Replacements in a nanobody against a Bacillota beta helix protein

The starting design was a nanobody (VHH) modelled against a right handed beta helix domain-containing protein from Bacillota, whose sequence here may represent a single domain.

Target: MAVINVTPQMDITALIASNNVNEGDILLLEEGIYFQAVNVSKNYIRIIAKGPGVILYGKGTLSAAFTLSDVTGVAIEGIKIRHYSNNGILIESGSGNRIIDNKINNMISDGIAVVSSSGNLVWKK

Starting nanobody: QVQLVESGGGLVQAGGSLRLSCAASGSNGRFLLSGWYRQAPGKQRELVAAITRDGRIHYADSVKGRFTLSRDNAKNTVYLQMNSLKPEDTAVYYCNVDNGDEYWGQGTQVTVSS

Folding the sequences together gives this model.
Amino acid sequence: MAVINVTPQMDITALIASNNVNEGDILLLEEGIYFQAVNVSKNYIRIIAKGPGVILYGKGTLSAAFTLSDVTGVAIEGIKIRHYSNNGILIESGSGNRIIDNKINNMISDGIAVVSSSGNLVWKK
Amino acid sequence: QVQLVESGGGLVQAGGSLRLSCAASGSNGRFLLSGWYRQAPGKQRELVAAITRDGRIHYADSVKGRFTLSRDNAKNTVYLQMNSLKPEDTAVYYCNVDNGDEYWGQGTQVTVSS
């Protein structure tokens, strides 16, 4: 298990897919604004905000801040998510993912969608 | 608690200009994001322009080259200079700021007549 510091300039989707990130690793997001739609492609990755100023910003054009497709045991914790056109967090297939203590403000819709998936924990406090 | 006061809206002929202002109070002005959205009748609210604390600015394609977002940190105020206005720019314009908590203004009407 490694803790990897992530800055807004780093491509999180590519980082997760790389051989620098292994299952069980923690991505610790530094404060700042991330203009990204993140696809999580590995199981057991924890993506955690380092502080209250971690914002993923969709600018009204990006579809979802996080898409969890066919993954298990992924955690998304303590992140502010703003103005994605569809979802803040989309879970498609997979199981056992944990969505904890995020603050999602989309302009139109609710922030979390779960499609063809079960056994996920969502705790918005 | 952050309070936002928008001003500068109104009626203008096509080709004209307006400058919108959004003054924030009740905070130290450490906004991570500041900007403007707009909503025309019967349409969804859309991003017009946003500026990050470190100065990165994004404009909607429909306003690039005509609108300029700027910021006066001493006054805790953001400005939207709107030039070459078109009837399609008619909307309620909303100020939006975020310091980890999100805040919206009440909106100011901009009407562009042909």

All structures were generated by computation, and all effects on binding were predicted from them, not measured. Numbering is sequential along each chain, with no antibody scheme, and residues belong to the nanobody unless marked as the target's.

The nanobody lay across several target strands and their adjoining loops. In CDR1, Leu32 rested on target Gly53 and Ile55, and Leu33 on target Tyr57. CDR2 covered target Ile33, Phe35, Tyr57 and Lys59. CDR3 made mostly polar contacts, including salt bridges from Asp98 to target Arg82 and from Asp101 to target Lys103. The framework also took part, with Tyr37 hydrogen bonding to target Tyr57 and His83. This design served as the first reference, the best so far, on which replacements were made and against which they were judged.

Round 1. Asn28Ser + Leu32Tyr, both in CDR1, gave a better predicted binder. Tyr32 lay against target Gly53 and Ile55 as leucine had, while position 28 had no steady contact in either form. The broader ring may have covered this patch more fully, although the two replacements were not separated. Both entered the reference.

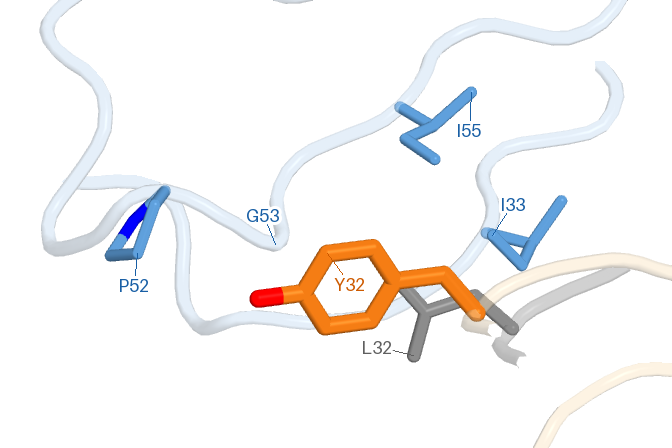
Leu32Tyr beside target Ile33, Pro52, Gly53 and Ile55, with the old side chain in gray, the new one in orange and target residues in blue. In every panel, a dashed line is a polar contact in that particular model; the description keeps to bonds found in a majority of the models.

Round 2. With Asp98Glu + Asn99Thr in CDR3, predicted affinity rose. Glu98 kept the salt bridge to target Arg82 and added packing against that residue and target Ile55, plausibly through its extra methylene. Neither residue at 99 engaged the target steadily, though a contribution could not be excluded. Elsewhere, Arg30 took over from Arg53 in pairing with target Glu31, Tyr32 gained a hydrogen bond to the same glutamate, and Leu33 reached target Phe35. The pair was carried forward.

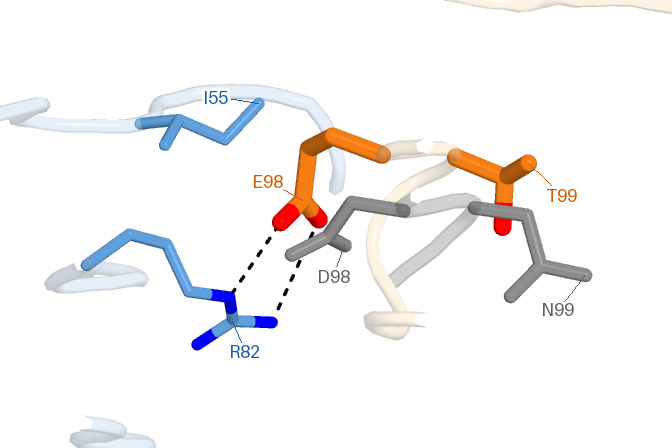
Asp98Glu + Asn99Thr with target Ile55 and Arg82.

Round 3. Asp54Ile in CDR2 was predicted to be damaging. Aspartate had only grazed target Gln9, and isoleucine found no lasting partner. Hydrogen bonds from Tyr32 to target Glu31 and from Arg56 to the backbone of target Ile33 disappeared, suggesting that a branched hydrophobic residue here disturbed how the loops sat.

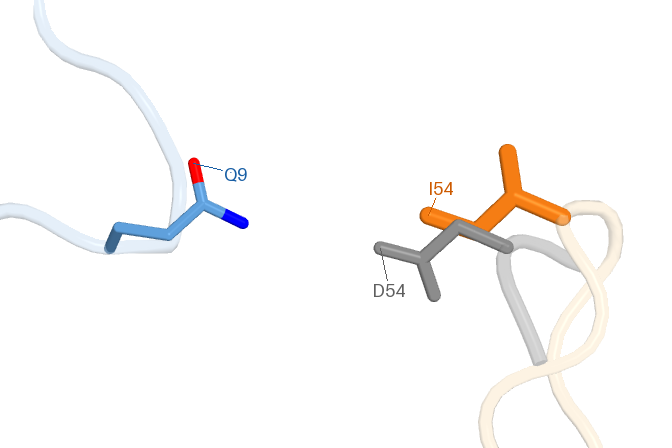
Asp54Ile near target Gln9.

Round 4. Tyr32Asn + Glu98Asp produced a far poorer predicted binder. The variant could not be placed confidently, so its contacts were unknown. In the reference, Tyr32 had spanned target Glu31, Ile33, Gly53 and Ile55, and Glu98 had touched target Ile55 and Arg82. Shortening both probably removed too much packing around that shared isoleucine.

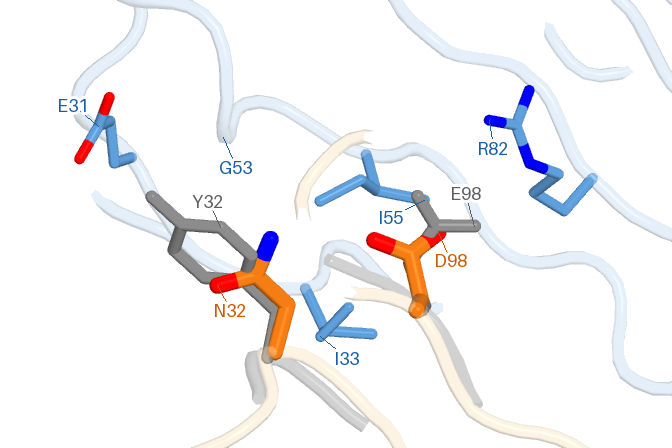
Tyr32Asn + Glu98Asp laid onto the reference pose, with target Glu31, Ile33, Gly53, Ile55 and Arg82.

Round 5. Thr52Leu in CDR2 lowered predicted affinity. Leucine met target Ile33 and Phe35 just as threonine had, but Leu33 lost its contact with target Phe35, and Arg56 its hydrogen bond to the target backbone. Even on a hydrophobic patch, the larger side chain appeared to displace its neighbours.

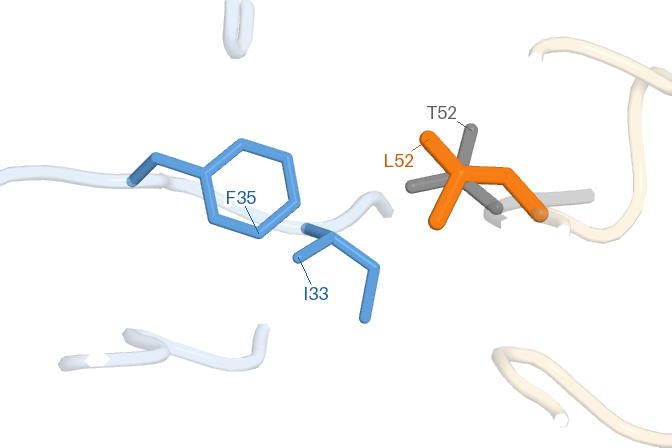
Thr52Leu beside target Ile33 and Phe35.

Round 6. Tyr32Ser made a poorer predicted binder. Serine merely brushed target Ile33 and Ile55, giving up the ring's packing and its hydrogen bond to target Glu31. The Arg30 salt bridge also went, and a new one between Glu98 and target Lys80 did not compensate. This single replacement suggested that a hydroxyl was of little use without the ring's reach and surface.

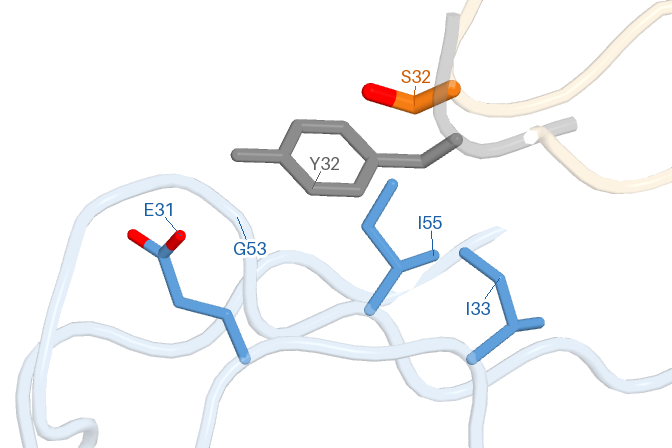
Tyr32Ser with target Glu31, Ile33, Gly53 and Ile55.

Round 7. Ser34Met in CDR1 was predicted to be advantageous. Neither side chain made steady contact with the target, and Tyr37 lost its hydrogen bond to target His83, so the contacts did not explain the gain. Improved packing within the nanobody was one possibility. Met34 joined the reference.

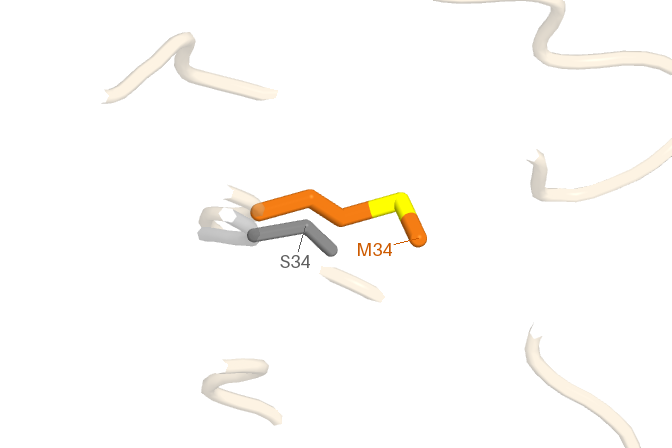
Ser34Met, with no target residue close enough to be drawn.

Round 8. After Arg30Leu + Glu98Tyr, predicted affinity fell sharply. No reliable pose emerged. Arg30 had paired with target Glu31 and Glu98 with target Arg82, and neither new side chain carried a charge. Losing salt bridges in both CDR1 and CDR3 was a likely cause, though the share of each was unknown.

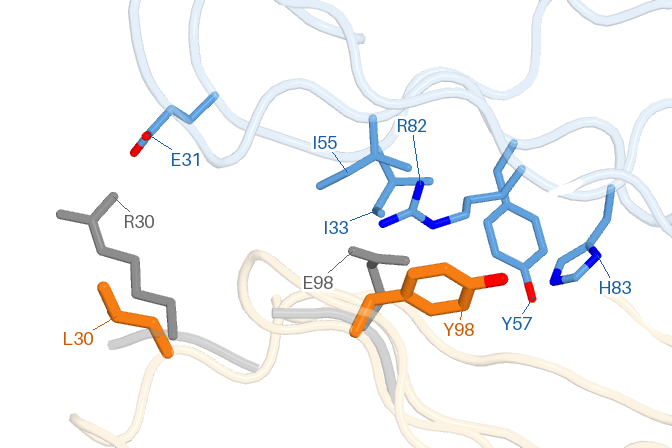
Arg30Leu + Glu98Tyr laid onto the reference pose, with target Glu31, Ile33, Ile55, Tyr57, Arg82 and His83.

Round 9. Leu33Phe in CDR1 was predicted to be severely damaging. Leucine had nestled among target Ile33, Phe35 and Tyr57, whereas the phenylalanine variant had no dependable placement. Since both side chains are hydrophobic, the trouble probably lay in shape, with a rigid ring too large for the space.

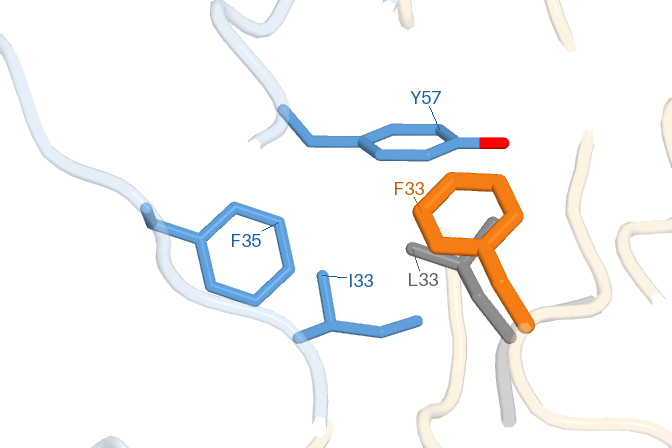
Leu33Phe among target Ile33, Phe35 and Tyr57.

Round 10. Glu98Ser + Glu102Pro in CDR3 yielded a much poorer predicted binder. Its position on the target was uncertain. Glu98 had formed the salt bridge to target Arg82, while Glu102 had leaned on target Arg82 and His83 and hydrogen bonded to the latter. The pair removed two acids facing a basic patch, and proline may also have distorted the loop.

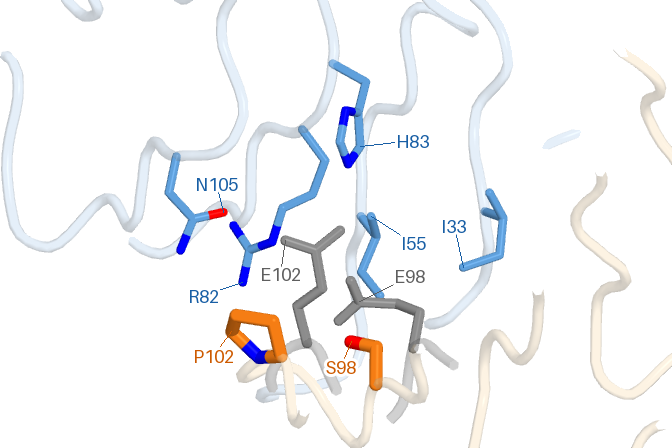
Glu98Ser + Glu102Pro with target Ile33, Ile55, Arg82, His83 and Asn105.

Round 11. Arg56Leu + Gly100Phe, in CDR2 and CDR3, brought a large fall in predicted affinity. Leu56 could not reproduce arginine's hydrogen bond to the backbone of target Ile33 and only skimmed target Phe35. The Gly100 backbone had bonded to target Lys80 and Arg82; Phe100 kept only the first bond and settled against target Pro52. Tyr32 also lost its bond to target Glu31. Several contacts formed elsewhere, but apparently counted for less than those lost.

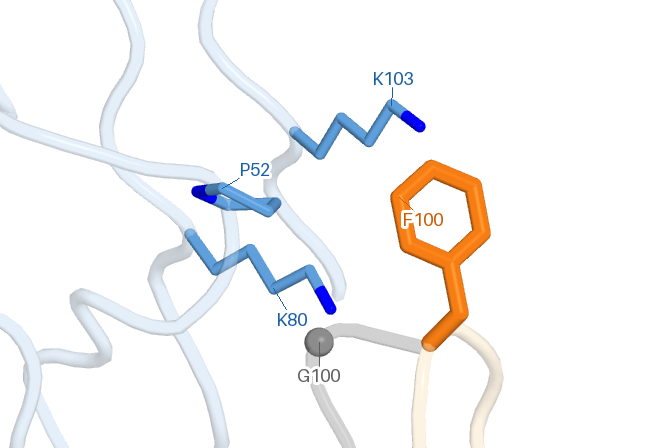
Gly100Phe near target Pro52, Lys80 and Lys103.

Round 12. Tyr32Val + Arg56Lys was predicted to be strongly damaging. Of tyrosine's partners, valine retained only target Ile33. Lys56 made no steady contact, and Arg30 parted from target Glu31. Positive charge alone thus did not preserve the Arg56 hydrogen bond, although the smaller residue at 32 could have accounted for much of the decline.

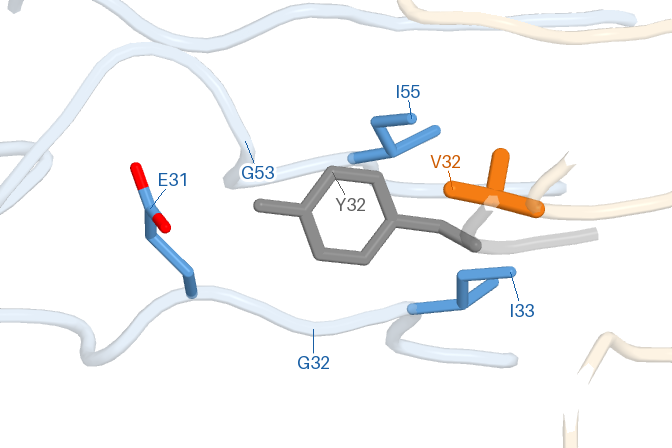
Tyr32Val with target Glu31, Gly32, Ile33, Gly53 and Ile55.

Round 13. With Tyr32Lys, predicted affinity fell steeply. Lysine could in principle have paired with target Glu31, but no convincing complex was obtained. The rest of the patch under tyrosine was largely nonpolar and presumably suited a flat ring better than a flexible, charged chain.

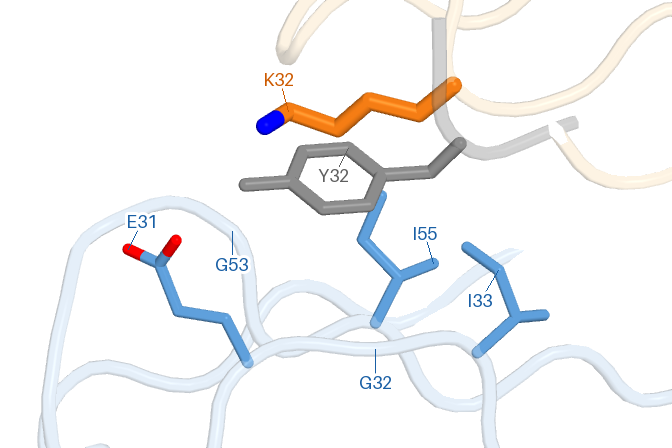
Tyr32Lys beside target Glu31, Gly32, Ile33, Gly53 and Ile55.

Round 14. Arg53Ser + His58Tyr in CDR2 resulted in a better predicted binder. Position 53 had no stable target partner before or after, and Tyr58 lay against target Lys59 as histidine had. The larger ring may have offered the lysine's aliphatic stem a better surface, but the unchanged contacts did not establish which replacement helped. Both were kept in the new reference.

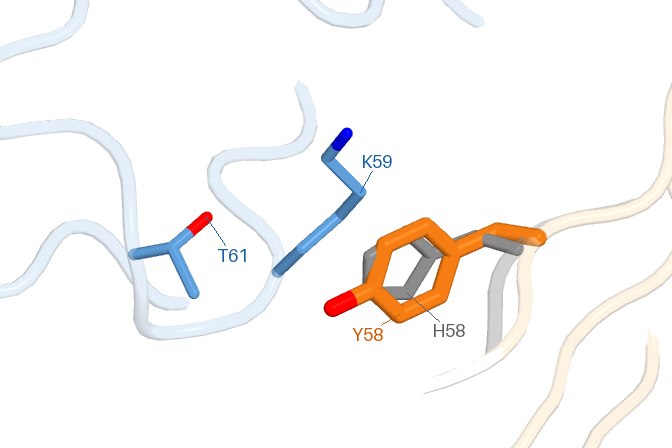
His58Tyr near target Lys59 and Thr61.

Round 15. Tyr32Ser + Glu98Asn was predicted to be highly damaging. The nanobody shifted, leaving Ser32 in glancing contact with target Glu31, Pro52 and Gly53. Asn98 rested on target Lys80, whereas glutamate had engaged target Ile55 and Arg82. Glu102 picked up a salt bridge to that arginine, but the movement suggested that the replaced pair had helped hold the pose.

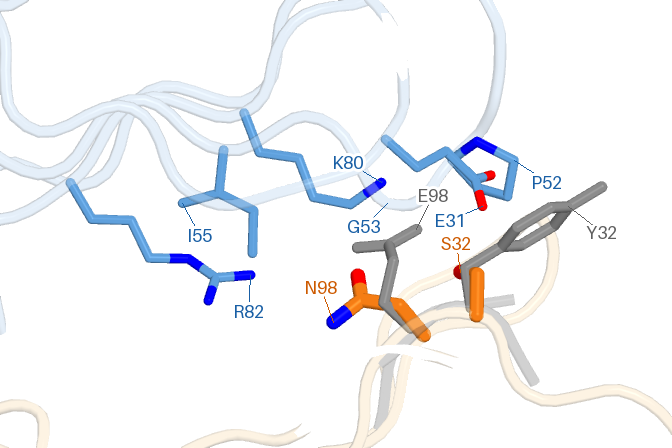
Tyr32Ser + Glu98Asn, with the old binder laid onto the new pose beside target Glu31, Pro52, Gly53, Ile55, Lys80 and Arg82.

Round 16. Tyr58Arg + Gly100Lys gave a far poorer predicted binder. The pose moved again. Arg58 still met target Lys59 and added target Phe35, but Lys100 lost glycine's backbone hydrogen bonds and scarcely reached target Lys80 and Lys103. Both replacements put positive charge near target lysines, making repulsion a plausible cause.

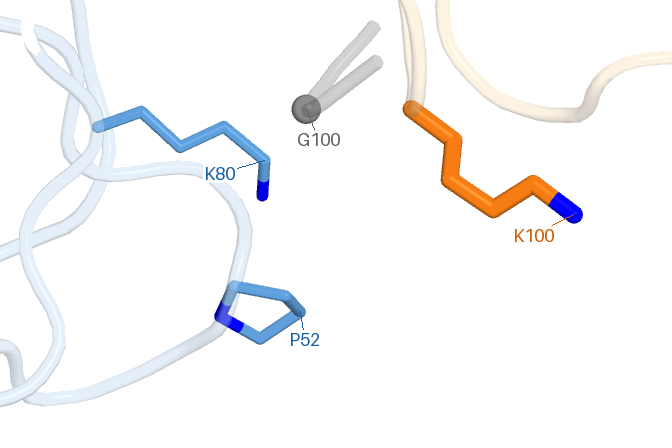
Gly100Lys with target Pro52 and Lys80.

Round 17. Arg56Thr + Glu98Gln greatly reduced predicted affinity. No trustworthy pose was available for comparison. Glutamine matched glutamate's length but lacked the charge for a salt bridge to target Arg82, and threonine was probably too short to reach the backbone of target Ile33. Either loss could have mattered.

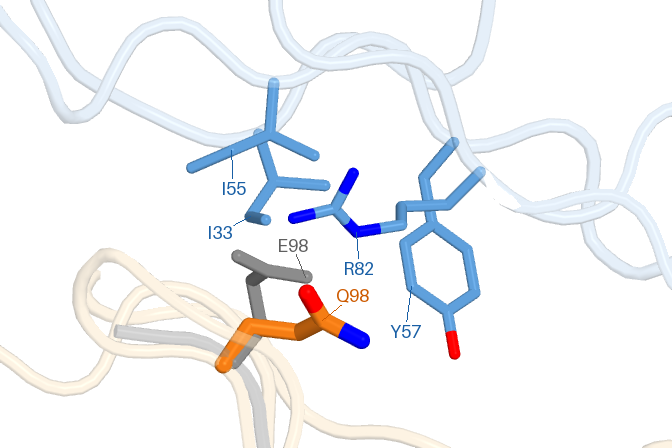
Glu98Gln laid onto the reference pose, with target Ile33, Ile55, Tyr57 and Arg82.

Round 18. Glu102Ser in CDR3 was predicted to be damaging. Serine still touched target Arg82 but lost glutamate's hydrogen bonds to target His83 and Asn105. Glu98 left target Ile55 and took up contacts with target Tyr57 and His83, while Gly100 lost its bond to target Lys80. The long acidic side chain seemed to keep the rest of the loop in place.

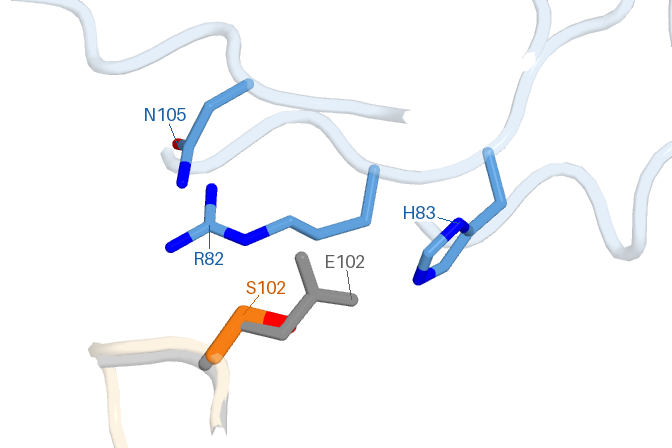
Glu102Ser beside target Arg82, His83 and Asn105.

The best design overall was the reference from round 14, a far better predicted binder than the start, with a confidently modelled interface. It carried Asn28Ser + Leu32Tyr + Ser34Met + Arg53Ser + His58Tyr + Asp98Glu + Asn99Thr.

Final nanobody: QVQLVESGGGLVQAGGSLRLSCAASGSSGRFYLMGWYRQAPGKQRELVAAITSDGRIYYADSVKGRFTLSRDNAKNTVYLQMNSLKPEDTAVYYCNVETGDEYWGQGTQVTVSS

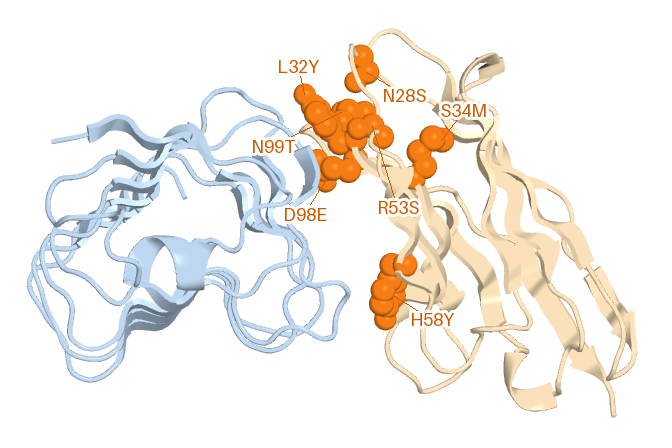
The whole final complex, with the target in pale blue, the nanobody in pale orange and side chains that differ from the start as orange spheres.

The predictions favored a closely fitted cover for target Ile33, Phe35, Ile55 and Tyr57. Position 32 did best with tyrosine, which combined broad packing with a hydrogen bond to target Glu31, while positions 33 and 52 preferred the moderate sizes of leucine and threonine. Around target Lys80, Arg82 and His83, they favored long acidic side chains at 98 and 102 and a glycine at 100 bonding through its backbone, though only 102 was tested alone. Asp54, Arg56 and Tyr58 supported the interface from CDR2, alongside framework Tyr37, Arg45 and Leu47, and methionine was preferred at 34 without steady target contact. The changes to avoid, by these predictions, were small or positively charged residues at 32, extra bulk at 33 or 52, a hydrophobic residue at 54 and loss of the acid at 102. Paired replacements also argued, less directly, against giving up Arg56, Glu98 or Gly100, or adding positive charge beside the target's lysines.